The target is a bacterial glutamine-scyllo-inositol transaminase.

Target sequence: MATIQKFEDLICWQKARELANFIFDLTDKPSFKDRGLKNQIRRAAVSPMSNIAEGFDRATRGEFVDALFIAKGEVGEVRSQLYLAYDRKYIDISTFRDGLNL

Starting binder sequence: MKKFSDEEVRRLIKERVEKILAERGVKDEVADKYLDQLVKVFNYGLASGLIIFTAQALDIADEYNVENPEDIANEIAKLVEKKKNQ

Modelled complex:
């Protein structure tokens, strides 16, 4: 592929999408009992893929880079919340480990 | 944390992008300097993730007059993902 013309071709977007689906799967389990944390981690997990896609369509590379920094912060928020989900036993160690490796 | 020497990382990156750079007319001297910068970005990507890696790879491309840096960033992102999963 000679030129990246759409955000779906970006590996970082594909990984962000994978993270979002992973978080929705783990928060759909009955063991994930806290609705407040569920809602917060889902919002944080969707935002990186949205910001990458929106930034890619911006007029300048600088605007895209800025959007990537915002998305990175949102991934950090998801990582932080995975620790709490594990500490509260909403997810098991294997799910926690998988989430940190995404 | 996995640890790779800069020399091994450079070799792996070169394997993925040297043909692309040659096809785009990038001279060996410029290609070598660009590869050195990509090694630094790769190591940062292992530590900090693909989003920051992609941002940095795009930023350095202007200095080296490299066309379509998104393609090169994606090739290296594939390498970062492969090494993170080992």
């Amino acid at each position: 592929m000679a030129t990246i013309q759409k955000f779906e071709d970006l590996i970082c977007w594909q990984k962000a999408r994978e993270l979002a689906n992973f978080i929705f799967d783990l928060t759909d389990k009955p063991s994930f009992k806290d609705r407040g944390l569920k809602n917060q981690i889902r919002r944080a997990a969707v935002s990186p893929m949205s910001n990458i896609a929106e930034g890619f369509d911006r007029a300048t590379r600088g605007e895209f880079v800025d959007a990537l920094f915002i998305a990175k912060g949102e991934v950090g928020e998801v990582r932080s919340q995975l620790y709490l989900a594990y500490d509260r036993k909403y997810i098991d160690i294997s799910t926690f480990r998988d989430g940190l490796n995404l | 944390m996995k640890k790779f020497s800069d020399e091994e990382v450079r070799r792996l990156i070169k394997e993925r992008v040297e043909k692309i750079l040659a096809e785009r007319g990038v001279k060996d001297e410029v290609a070598d300097k660009y590869l050195d910068q990509l090694v630094k970005v790769f190591n940062y990507g292992l530590a900090s993730g693909l989003i920051i890696f992609t941002a940095q790879a795009l930023d350095i491309a202007d200095e080296y007059n490299v066309e379509n840096p998104e393609d090169i960033a994606n090739e290296i992102a594939k390498l970062v993902e492969k090494k993170k999963n080992q």

Every structure and outcome described here is computed, and none has been measured.

The first variant, P69Q, is disfavored by the calculation. In the starting design, P69 in binder helix 4 lies against target R61, whereas with glutamine no reliable binding pose emerges. The rigid proline ring may support both this contact and the local backbone shape.

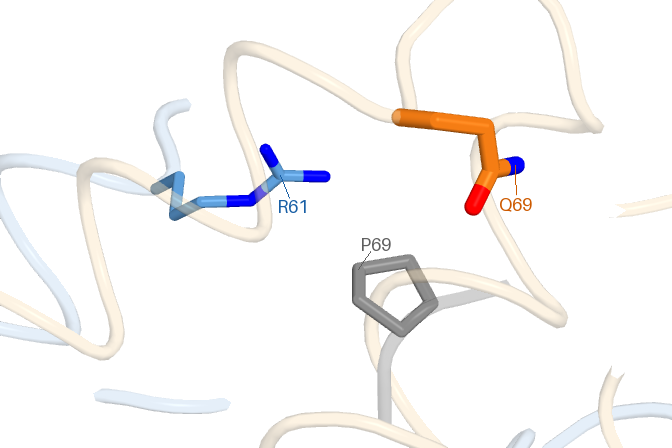
P69Q, overlaid on the earlier pose, is shown near target R61, with the old side chain gray, the new one orange and target residues blue. Only one of the repeated predictions is pictured each time, with dashes for its possible hydrogen bonds; a bond that most other predictions lack is treated as absent in the text.

I51A, in binder helix 3, is predicted to be damaging. The isoleucine nestles among target I52, L68, A71 and K72, and the alanine variant cannot be placed with confidence. A methyl group is probably too small to fill this largely hydrophobic patch.

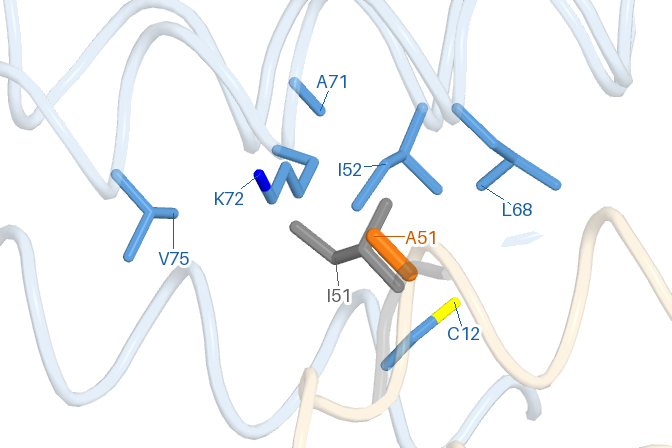
I51A is shown with target C12, I52, L68, A71, K72 and V75.

The calculation disfavors N68E. This binder loop residue makes no consistent contact with the target, yet glutamate leaves the pose uncertain. No lost contact explains the result.

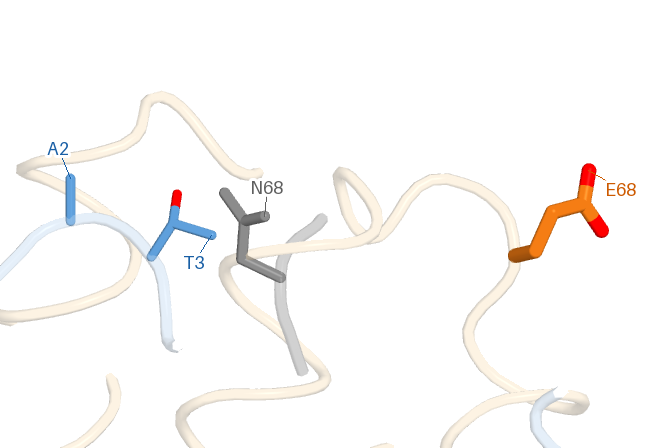
N68E, overlaid on the earlier pose, is shown with target A2 and T3.

N74I, in helix 4, is predicted to be damaging. The asparagine rests against target I4, L10 and I11 and hydrogen-bonds to the backbone of D9 and I11. Isoleucine gives no dependable pose. Although the neighboring side chains are hydrophobic, the target backbone probably needs a polar partner here.

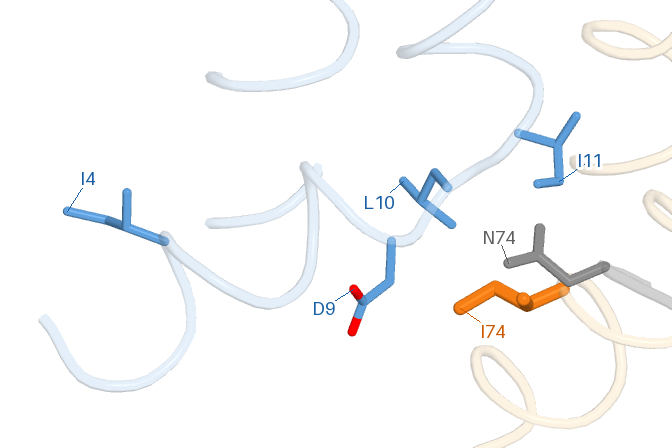
N74I is shown with target I4, D9, L10 and I11.

N68D is disfavored by the calculation, and its pose is uncertain. Aspartate keeps the size of the binder's asparagine, so the extra length of glutamate cannot be the whole problem at this position.

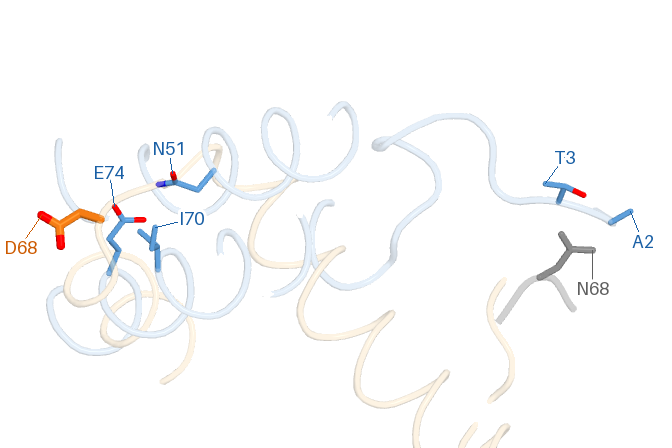
N68D, overlaid on the earlier pose, is shown with target A2, T3, N51, I70 and E74.

Q37E, in binder helix 2, is predicted to be tolerated, with little change. Neither residue keeps steady contact with the target, which may be why the added charge matters little. The starting design remains the running best.

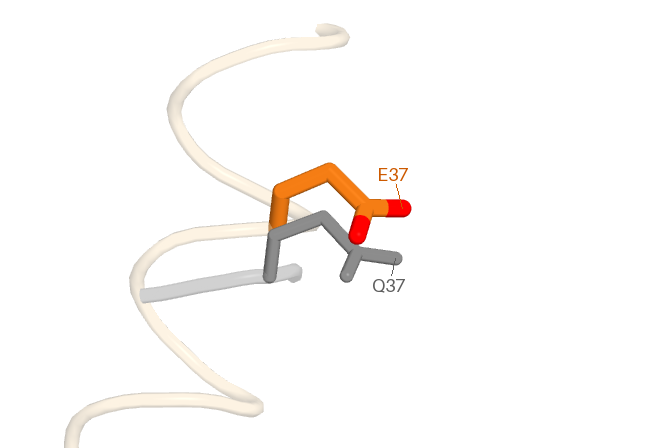
Q37E is shown with no target residue close enough to draw.

For N68S the prediction is damaging, again without a reliable pose. Serine is neutral, so charge alone cannot account for all three losses at binder position 68. Asparagine may help shape the loop leading into helix 4, although the contacts do not establish this.

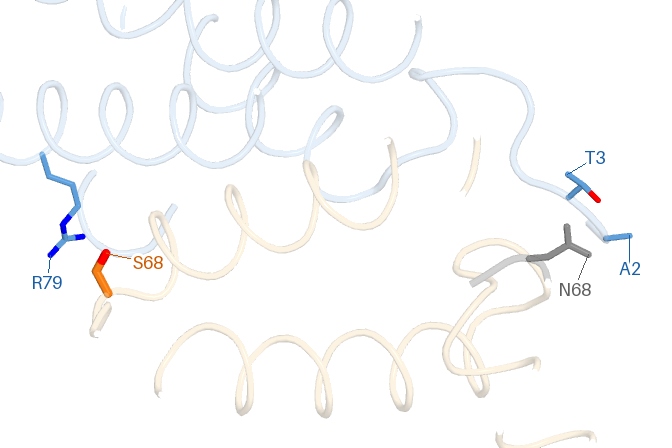
N68S, overlaid on the earlier pose, is shown with target A2, T3 and R79.

L46S, at the start of helix 3, is strongly favored by the calculation. The leucine has no lasting target contact, and the serine only grazes target K15, N101 and L102. The larger changes lie elsewhere. The backbone of binder G45 now hydrogen-bonds to K15, and that of binder A47 to the backbone of L102. Binder I20 meets target M1, while binder E81 stops packing against K15. A small polar residue plausibly lets this end of the helix settle close enough for backbone pairing. L46S becomes the running best and is carried forward.

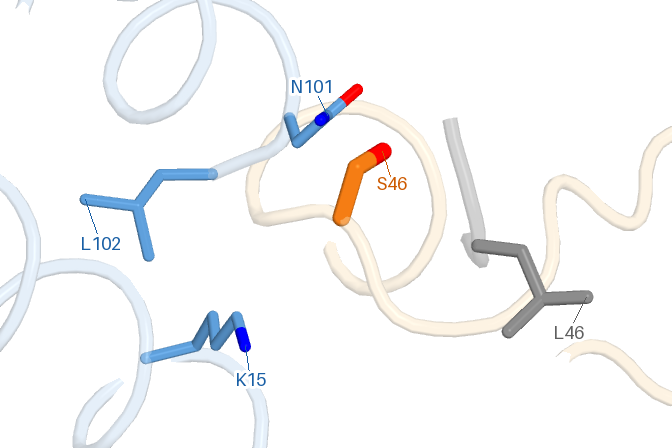
L46S is shown with target K15, N101 and L102, with the old binder overlaid on the new pose.

A47R is predicted to be severely damaging. The binder's alanine sits against target V75 and pairs its backbone with L102, whereas arginine holds no steady contact. The bond from binder G45 to target K15 also disappears. A long, charged side chain seems unable to fit so close an approach.

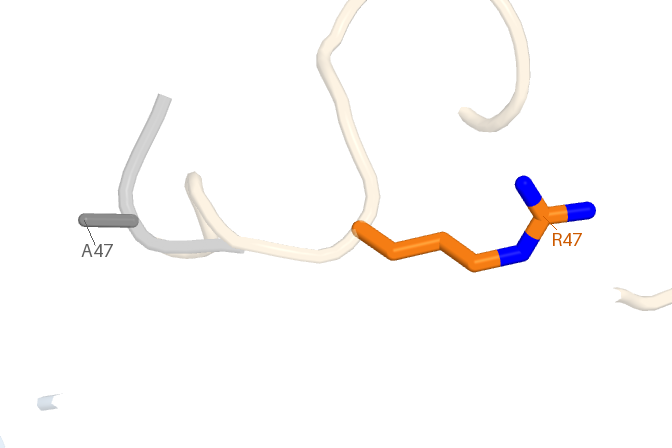
A47R is shown with the old binder overlaid on the new pose and no target residue close enough to draw.

The calculation disfavors A47W. Tryptophan reaches target L19, V75 and L102, but the backbone bond to L102 is gone, as are the G45 bond to target K15 and the packing of binder L50 on target C12. Both substitutions at position 47 suggest that bulk obstructs backbone pairing, even when it brings new hydrophobic contact.

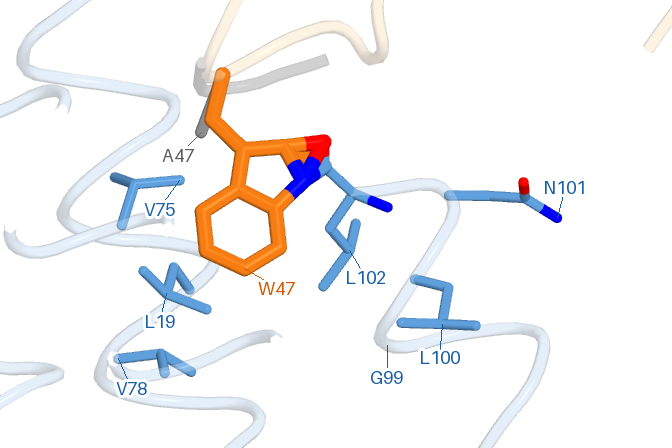
A47W is shown with target L19, V75, V78 and G99 through L102.

N74D is predicted to be damaging. The binder's aspartate still contacts target I4 and I11 and bonds to the I11 backbone, but it loses L10 and the bond to D9. The salt bridge from binder E81 to target K15 is also lost. Asparagine can both donate and accept hydrogen bonds, while charged aspartate only accepts and isoleucine does neither, which likely explains the preference.

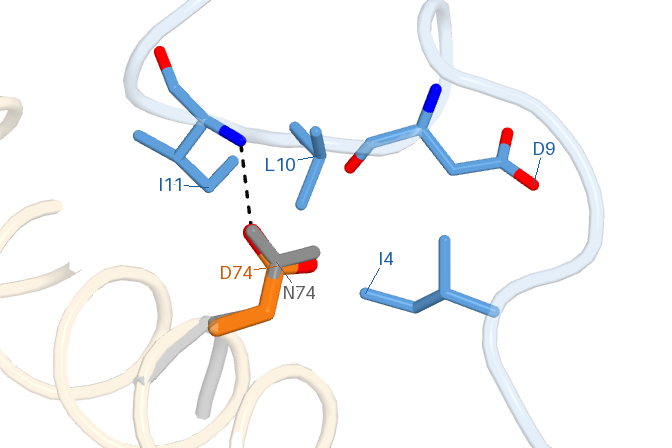
N74D is shown with target I4, D9, L10 and I11.

S48E, in helix 3, is predicted to be highly advantageous. Serine only brushes target K72 and V75, whereas glutamate lies against V75 and forms a salt bridge with target R79. Binder S46 now packs on K15 and pairs its backbone with N101 and L102. The longer, acidic side chain appears to secure this end of the helix, outweighing the loss of the G45 bond and of the contacts from binder I20 to target M1 and binder I52 to target F69. The running best now carries L46S and S48E.

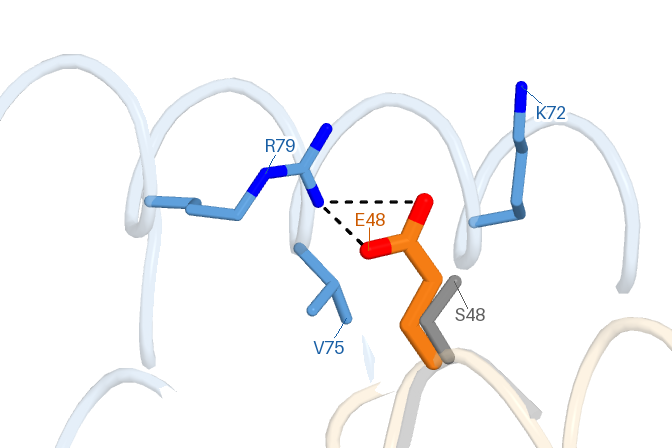
S48E is shown with target K72, V75 and R79.

T54Q, in the middle of helix 3, leaves the prediction essentially unchanged. Both side chains rest on target C12 and L68, so the site seems to accept a longer polar residue without rewarding it. The running best keeps threonine.

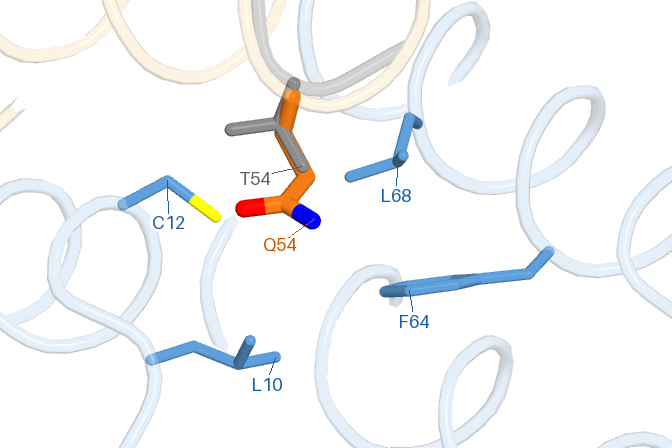
T54Q is shown with target L10, C12, F64 and L68.

D71E, in helix 4, is predicted to be tolerated, without a clear gain. Aspartate contacts target A2 and T3 and hydrogen-bonds to T3 and to the backbone of T3 and I4. Glutamate gives up those bonds but packs against target M1, T3 and I4, while binder E75 also reaches M1. The new packing may offset the lost bonds. Aspartate is retained.

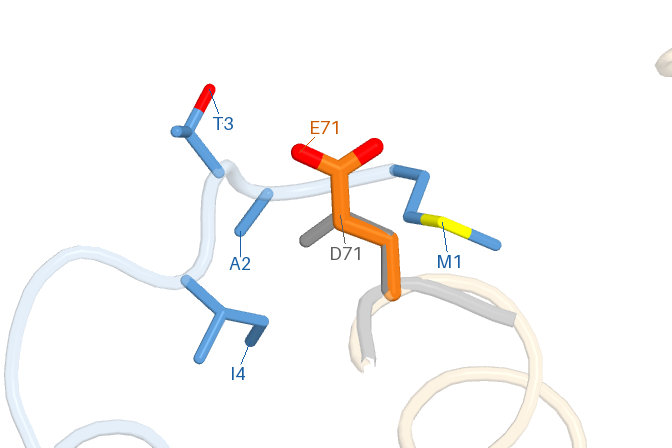
D71E is shown with target M1, A2, T3 and I4.

Q56L, in helix 3, is strongly disfavored by the calculation. Glutamine only skims target F69, and leucine makes no consistent contact. Elsewhere, binder A47 and E81 stop packing on target K15 and binder M1 leaves target N101, while binder E48 gains a salt bridge with target K72. These shifts suggest a change in how the binder sits, but the local contacts do not explain so large a loss.

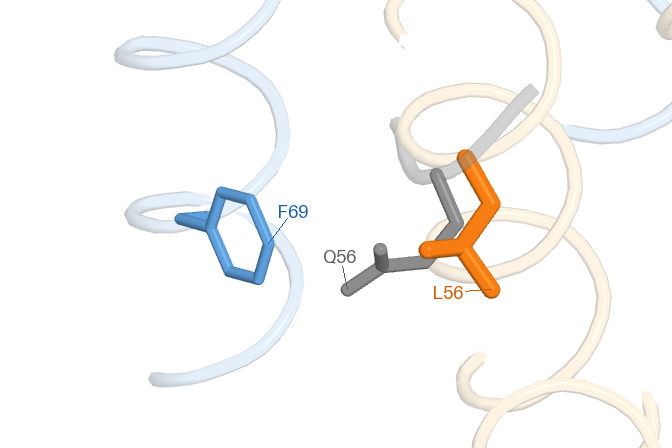
Q56L is shown with target F69.

The calculation disfavors A61N, further along helix 3. The binder's alanine lightly touches target R61, and asparagine loses that contact. Binder E70 gains a salt bridge with R61, yet the variant still falls behind. The larger polar side chain may disturb the binder's own packing, though the contacts leave the cause open.

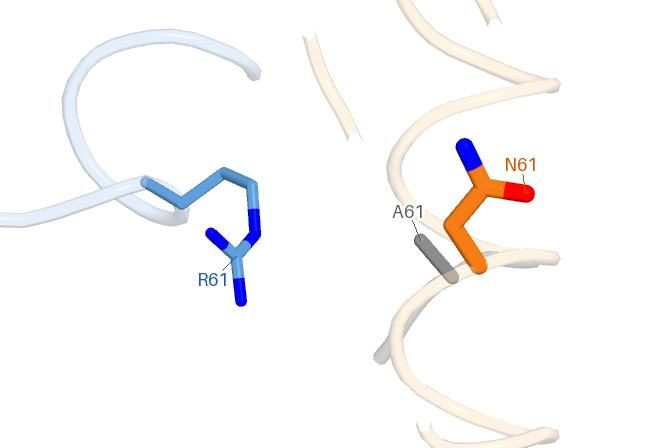
A61N is shown with target R61.

G45R, in the loop before helix 3, is predicted to be severely damaging. Glycine lies lightly against target L100, N101 and L102, whereas arginine only grazes target K15. Binder S46 loses its backbone bond to N101, and binder E70 loses its packing on target I4 while gaining a salt bridge with R61. Glycine's small size and backbone freedom probably allow the close approach, and a positive charge beside K15 may add to the cost.

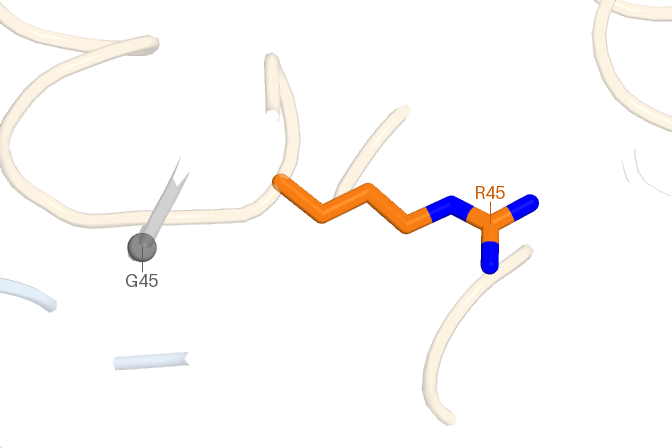
G45R is shown with the old binder overlaid on the new pose and no target residue close enough to draw.

The best design overall combines L46S and S48E. The calculation favors it strongly over the starting design and models its interface with confidence.

Final binder sequence: MKKFSDEEVRRLIKERVEKILAERGVKDEVADKYLDQLVKVFNYGSAEGLIIFTAQALDIADEYNVENPEDIANEIAKLVEKKKNQ

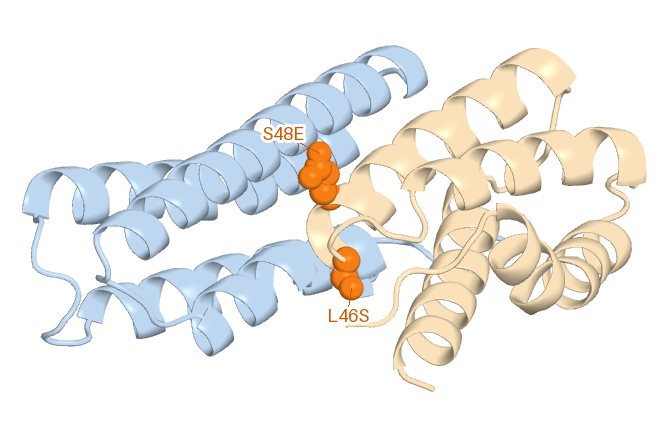
The final complex is shown with the target pale blue, the binder pale orange and the side chains that differ from the start as orange spheres.

Against this target, the predictions favor a binder whose helix 3 presents a hydrophobic face. Binder I51 should be large enough to fill the patch of target I52, L68, A71 and K72, with binder L50, T54, A55 and L58 extending the contact across target C12, L68, F69, F64 and V65. At the start of that helix they favor small residues, G45, S46 and A47, which appear to let the backbone pair with target N101 and L102. Acidic side chains meet the target's positive charges: binder E48 with R79, D62 with R61 and E81 with K15, although only E48 is tested by substitution. In helix 4, the predictions favor proline at 69 against target R61 and asparagine at 74 for the backbone of target D9 and I11.

Binder positions 37, 54 and 71 tolerate the substitutions tried. The changes to avoid, according to the calculation, are bulk at 45 to 47, shrinking I51, and replacing P69 or the amide of N74. Binder Q56, A61 and N68 are also best retained, since replacing them is predicted to be damaging even though they make little contact with the target.